A tyrosine lay amid the binding site on proteasome chaperone 4 from Saccharomyces cerevisiae, on a sheet of aromatic and aliphatic side chains bordered by loops. A 94-residue minibinder covered this surface with its own strands. All structures and binding outcomes described here were predicted computationally, and none was measured in an experiment.

Target sequence: MLVKTISRTIESESGFLQPTLDVIATLPADDRSKKIPISLVVGFKQEASLNSSSSLSCYYYAIPLMRDRHINLKSGGSNVVGIPLLDTKDDRIRDMARHMATIISERFNRPCYVTWSSLPSEDPSMLVANHLYILKKCLDLLKTELGE

Starting binder sequence: MKKTLLEYTKDFQDELIKKYPEKAVKESDYKNSRILKVGNVALIAHADGDFGIVHIIKAAGFGSVMYVADRKDAEKVFKEVKKQMEKFLKENLQ

The predicted pose of the binder on its target:
Amino acid sequence: MLVKTISRTIESESGFLQPTLDVIATLPADDRSKKIPISLVVGFKQEASLNSSSSLSCYYYAIPLMRDRHINLKSGGSNVVGIPLLDTKDDRIRDMARHMATIISERFNRPCYVTWSSLPSEDPSMLVANHLYILKKCLDLLKTELGE
Amino acid sequence: MKKTLLEYTKDFQDELIKKYPEKAVKESDYKNSRILKVGNVALIAHADGDFGIVHIIKAAGFGSVMYVADRKDAEKVFKEVKKQMEKFLKENLQ
Repeated sequence: MLVKTISRTIESESGFLQPTLDVIATLPADDRSKKIPISLVVGFKQEASLNSSSSLSCYYYAIPLMRDRHINLKSGGSNVVGIPLLDTKDDRIRDMARHMATIISERFNRPCYVTWSSLPSEDPSMLVANHLYILKKCLDLLKTELGE
Repeated sequence: MKKTLLEYTKDFQDELIKKYPEKAVKESDYKNSRILKVGNVALIAHADGDFGIVHIIKAAGFGSVMYVADRKDAEKVFKEVKKQMEKFLKENLQ
């Protein structure tokens, strides 16, 4: 298997009243190719979600641009291209998925898929309010699991 | 030339559409990508050249499995994709 999958529930930190997150991360199992991607499926944890009402709200793909192989540029800027393979009309969900996929792809120099799994009656303003928290916790998880 | 993981998976997605006409929905369909949802289980296929990715996501219960293969390994990996998708469907359509 070229990838391995882990599942984590990320609890609110004491005194901050942040939402509990569920994260499924798929990581490269070896370093055979930089084309082996990182993937995150992220959502808010809801108690007793007992049915199939959660939905795939966005599936965003980001990939680092090729460096030095086909480009004569000397500038060291890191560039990432993003593609919404499943788009959403909710700008707040798309913007978070794009931001996460872009940051992760740039940080780890790998293709990255970000999936947001929406709960029924989810308030997208919770994504805006917790955007940086969600990104930080996902980055921390990836840094720990990839040994960085 | 052997089929890619994307080609195998798109053929399988076509079969699933016929098998589950009331539950299968193509959420997106592009040259290098197709996302099919059957009930609450998504079967996502994407390719970067001959390097294919398949992602099976089960929203309820928060399940996710990803497969990666080049053309050489595509058939072997696709057999696992089919087995896993059928397992998730059995668990989630009953």

That tyrosine, target Tyr59, contacted binder Ile35, Ile44, His55 and Ile57. Target Tyr113 met binder His46, Ile53 and Met66, while binder Phe62 rested on the strands around target Ile24 and Val41. Each trial mutated the incumbent, the best binder up to that point.

## Trial 1: positions 27, 53 and 60

Following the mutations glutamate 27 to leucine, isoleucine 53 to valine and alanine 60 to lysine, predicted affinity increased over the starting design. Binder Leu27 and Val53 kept their predecessors' contacts with target Leu86 and Tyr113, respectively, and Lys60 found no stable partner. The contacts did not explain the gain, and no single mutation could be credited. All three were carried forward.

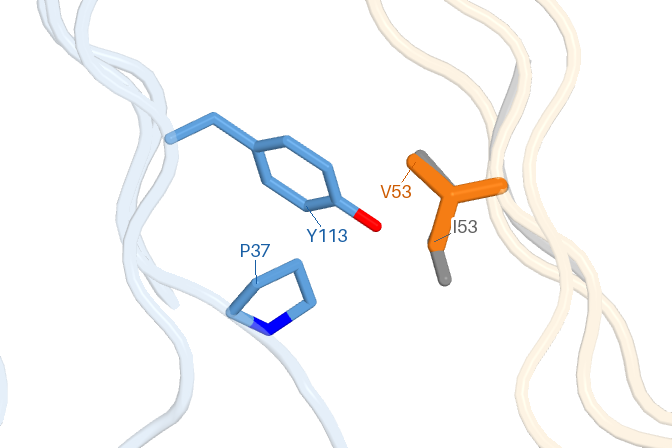
Isoleucine 53 (gray) to valine (orange), with target Pro37 and Tyr113 in blue. Dashes in these pictures mark polar contacts in a single prediction; the text follows the consensus of the predictions, so the two can differ.

## Trial 2: position 63

The glycine 63 to lysine mutation greatly decreased predicted affinity and was dropped. Either residue only grazed target Ile24, but elsewhere binder Ile35 and His46 lost their packing against target Tyr59 and Tyr113, respectively. This strand position may have needed glycine's small size or backbone freedom.

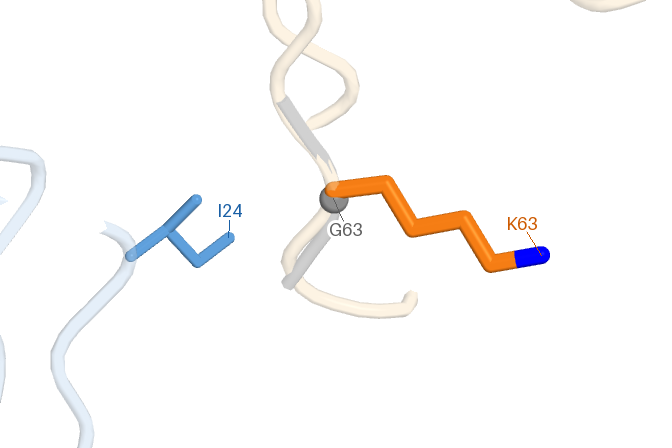
Glycine 63 to lysine, beside target Ile24.

## Trial 3: position 46

The histidine 46 to leucine variant was predicted to bind far less avidly than the incumbent and was rejected. Histidine had lain against target Tyr61, Leu85 and Tyr113 and hydrogen-bonded to Tyr113. The variant could not be placed reliably on the target, suggesting that hydrophobic bulk was no substitute for a flat, polar ring.

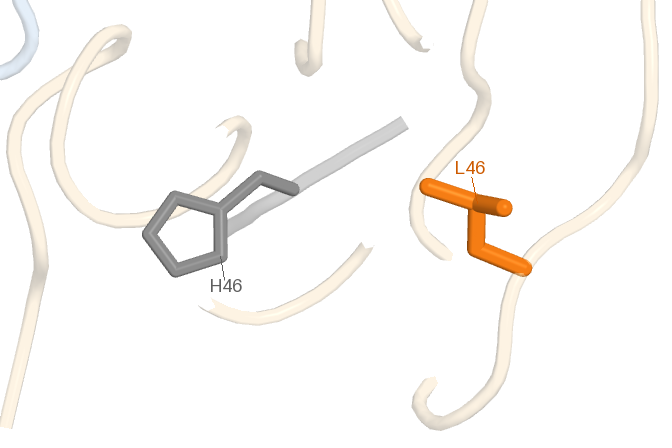
Histidine 46 to leucine, with the previous binder superimposed on the new pose.

## Trial 4: position 30

Versus the incumbent, the tyrosine 30 to arginine variant was predicted to bind slightly better. Tyrosine had only brushed target Leu85, whereas arginine packed against it and hydrogen-bonded to the backbone of target Pro84. A long side chain tipped with hydrogen-bond donors probably suited this loop. Arg30 was retained.

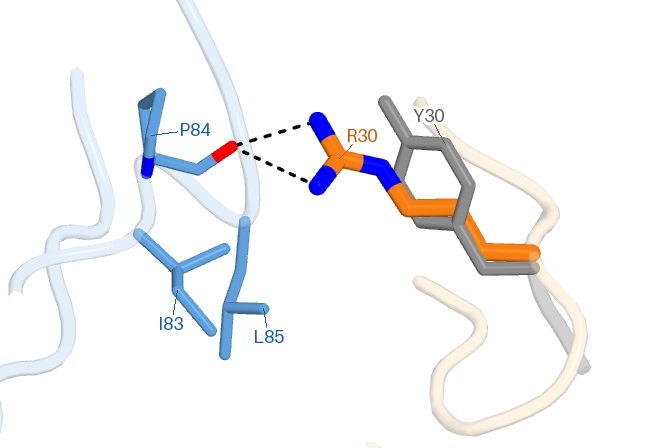
Tyrosine 30 to arginine, with target Ile83, Pro84 and Leu85.

## Trial 5: position 51

After mutation of phenylalanine 51 to leucine, computed affinity stayed about level with the incumbent's. Leucine kept the contact with target Lys35 but lost Ile36, while binder Ile44 gained target Leu56. The Ile36 contact appeared dispensable, or was offset elsewhere. Phe51 stayed.

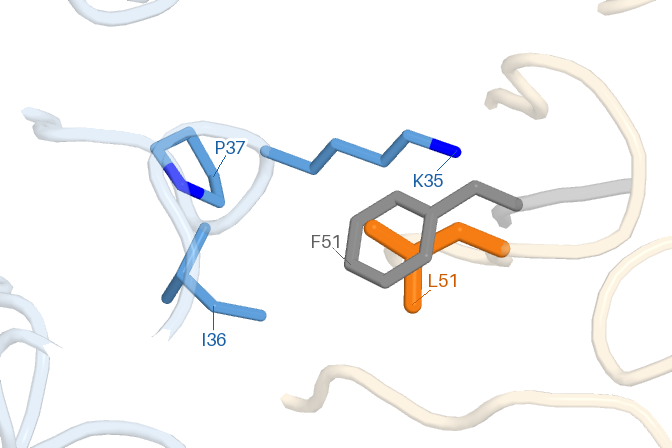
Phenylalanine 51 to leucine, with target Lys35, Ile36 and Pro37.

## Trial 6: position 51 again

Changing phenylalanine 51 to tryptophan did not appreciably alter predicted affinity. The larger ring held target Lys35 and Ile36 and reached Leu2, which binder Val68 ceased to touch. The position therefore seemed tolerant of hydrophobic side chains of different sizes. The incumbent stood.

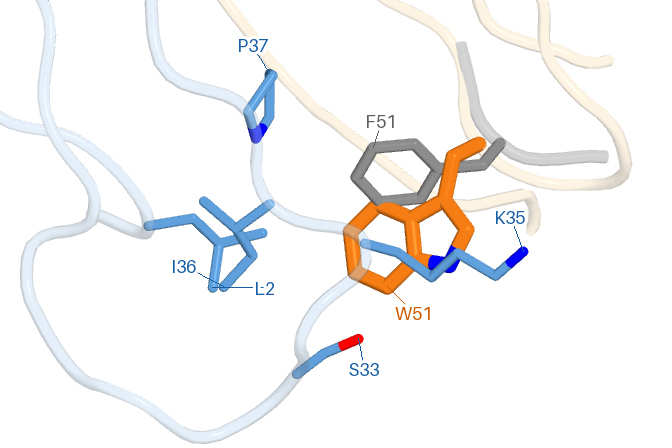
Phenylalanine 51 to tryptophan, with target Leu2, Lys35 and Ile36.

## Trial 7: position 66

The methionine 66 to threonine variant was expected to bind about as well as the incumbent. Methionine had spanned target Thr26, Ser39 and Tyr113, whereas threonine reached only Thr26 but hydrogen-bonded to it. That bond may have compensated for the lost packing. Met66 was kept.

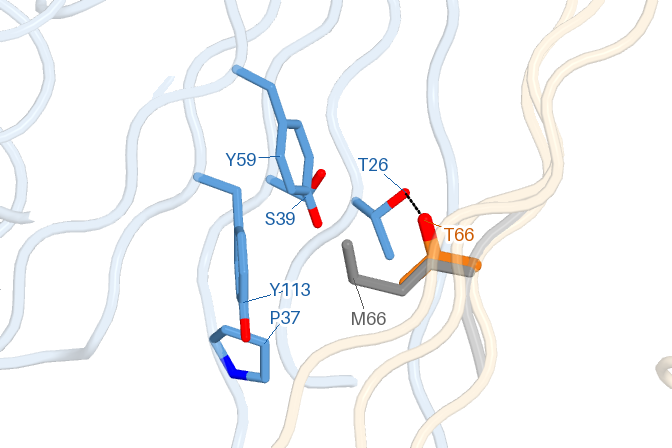
Methionine 66 to threonine, with target Thr26, Ser39 and Tyr113.

## Trial 8: position 55

Against the incumbent, the histidine 55 to tryptophan variant was modelled to bind far worse, and it was discarded. Histidine had both packed against and hydrogen-bonded to target Tyr59. Tryptophan made no lasting target contact, and binder Ser28 lost its bond to the backbone of target Leu85. The indole was probably too large for the space beside Tyr59.

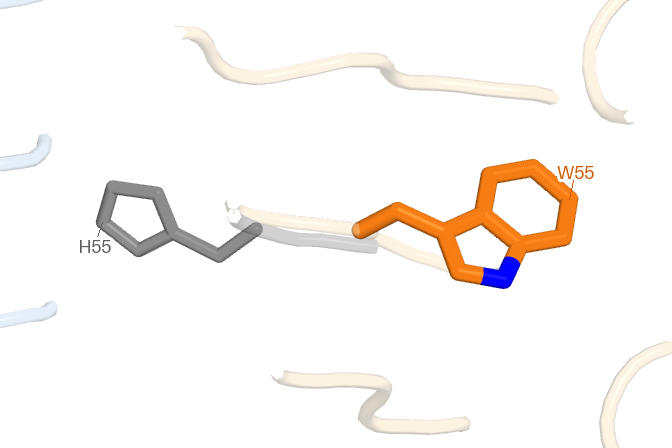
Histidine 55 to tryptophan, with the previous binder overlaid on the new pose.

## Trial 9: position 30 again

Following mutation of arginine 30 to lysine, predicted affinity fell below the incumbent's. Lysine preserved the positive charge and the bond to the backbone of target Pro84, but not the packing against Leu85. Arginine, which remained, seemed to benefit from combining bonding and packing, as neither lysine nor tyrosine did.

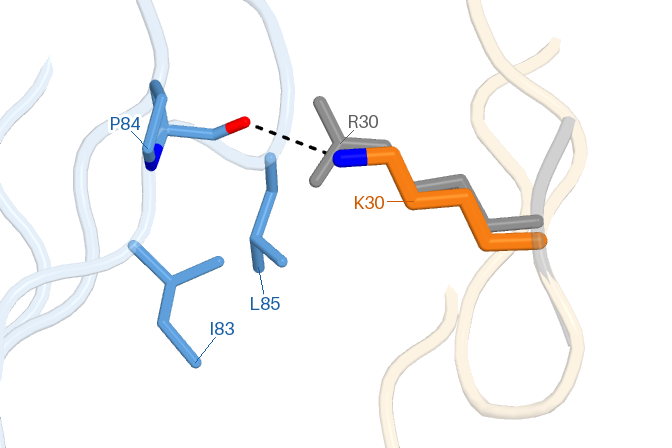
Arginine 30 to lysine, with target Ile83, Pro84 and Leu85.

## Trial 10: position 59

The alanine 59 to leucine mutation increased the binder's predicted affinity and was carried forward. In this binder loop, alanine had contacted only target Ser54. Leucine added a backbone-to-backbone hydrogen bond with that serine and reached target Leu56, while binder His55 gained contacts with target Ser39 and Tyr113. The longer hydrophobic side chain may have seated the loop more firmly.

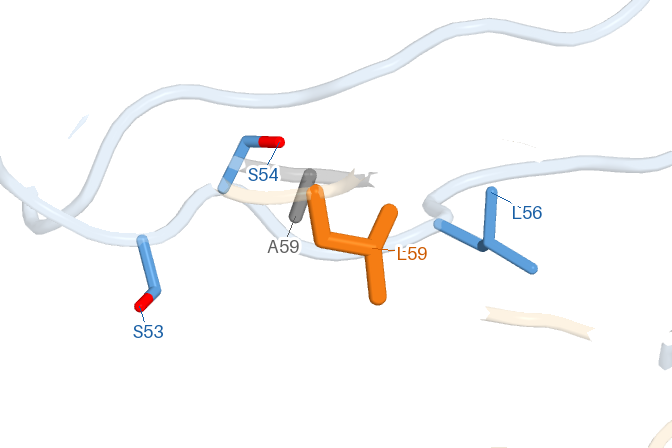
Alanine 59 to leucine, with target Ser53, Ser54 and Leu56.

## Trial 11: position 42

The alanine 42 to valine variant was predicted to bind about as avidly as the incumbent and was not adopted. Both residues merely skimmed target Leu56, so the added bulk on this strand apparently contributed little. Elsewhere, binder Asp48 gained a salt bridge to target Arg67, while binder His55 lost target Ser39 and Tyr113.

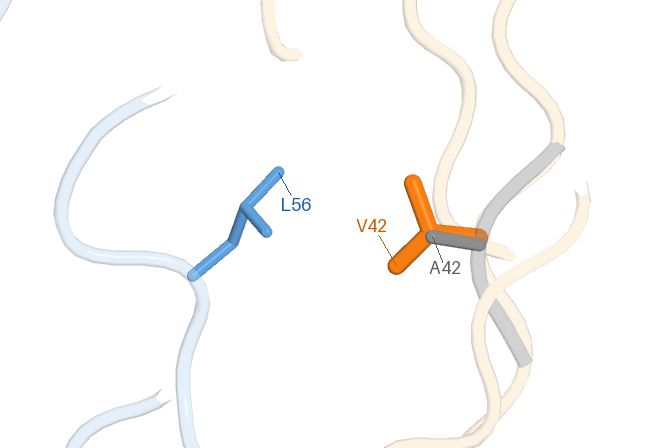
Alanine 42 to valine, near target Leu56.

## Trial 12: positions 35, 46 and 66

Versus the incumbent, a variant combining isoleucine 35 to tryptophan, histidine 46 to valine and methionine 66 to leucine was computed to bind far worse. The binder shifted, its Trp35 exchanging target Leu86 for Leu85 and its Leu66 exchanging target Val3 for Ser39 and Tyr113. Val46 held none of histidine's contacts. Loss of His46 was a plausible cause given trial 3, although the effects could not be separated. None of the mutations was kept.

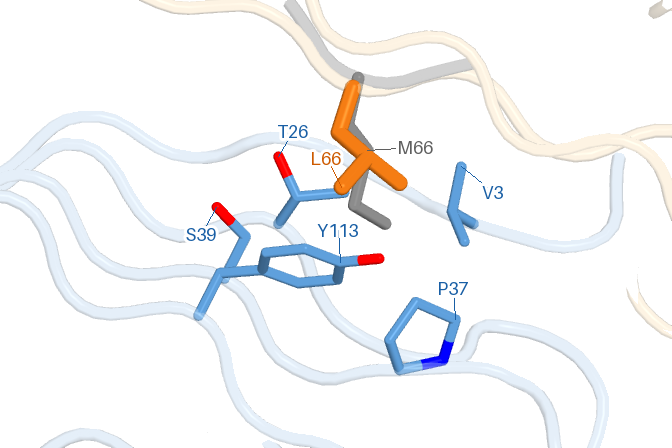
Methionine 66 to leucine, with target Val3, Thr26, Pro37, Ser39 and Tyr113.

## Trial 13: positions 60, 64 and 68

With lysine 60 to threonine, serine 64 to valine and valine 68 to isoleucine, predicted affinity decreased, and the incumbent stood. Binder Thr60 touched target Ser53 instead of Asn51, Val64 kept target Ile24 and Val41, and Ile68 packed against target Ile36 and Pro37. Binder Leu59, however, lost packing and a hydrogen bond with target Ser54. That disturbance may have outweighed the gains, but could not be assigned to one mutation.

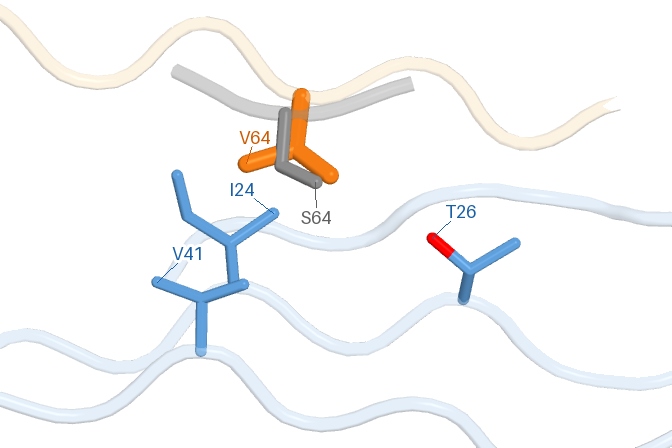
Serine 64 to valine, with target Ile24, Thr26 and Val41.

## Trial 14: positions 30, 55 and 59

Together, arginine 30 to lysine, histidine 55 to asparagine and leucine 59 to glutamine lowered predicted affinity and were rejected. The hydrogen bonds at these positions survived, but binder Lys30 lost target Leu85 and the incumbent's salt bridge to Asp87. Binder Asn55 lost packing against target Ser39, Tyr59 and Tyr113, and Gln59 traded target Leu56 for Ser55. Hydrogen bonds alone thus seemed insufficient, though only the lysine had been tested separately.

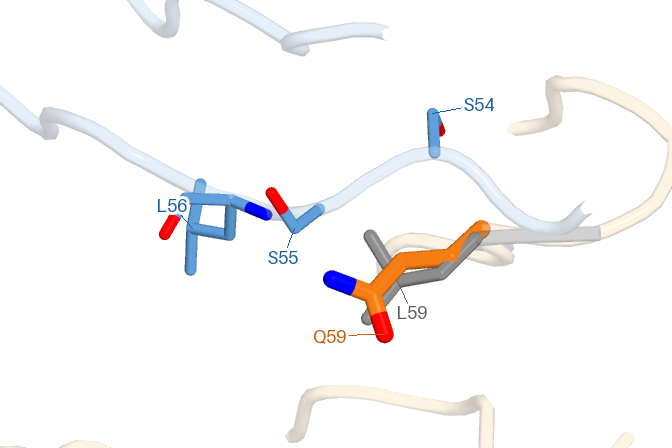
Leucine 59 to glutamine, with target Ser54, Ser55 and Leu56.

## Final design and target preferences

The best design was that of trial 10, predicted to bind far better than the start. It carried Leu27, Arg30, Val53, Leu59 and Lys60.

Final binder sequence: MKKTLLEYTKDFQDELIKKYPEKAVKLSDRKNSRILKVGNVALIAHADGDFGVVHIIKLKGFGSVMYVADRKDAEKVFKEVKKQMEKFLKENLQ

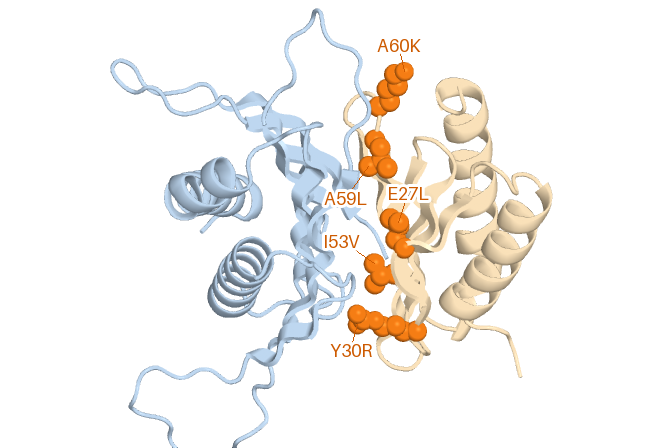
The final complex, with the target pale blue, the binder pale orange and side chains differing from the start as orange spheres.

The predictions favored histidines at binder positions 46 and 55, where compact polar rings both packed against and hydrogen-bonded to target Tyr113 and Tyr59, respectively. At the flanking loops, they favored arginine at binder position 30, against target Pro84, Leu85 and Asp87, and leucine at 59, against target Ser54 and Leu56. Binder Ile35, Ile44, Ile57 and Phe62 supplied hydrophobic contact but were never varied individually, while positions 42, 51 and 66 tolerated the single mutations tried. The predictions disfavored aliphatic residues at binder position 46, tryptophan at 55, lysine in place of Gly63 or Arg30, and polar replacements that together kept hydrogen bonds at the expense of packing at 30, 55 and 59.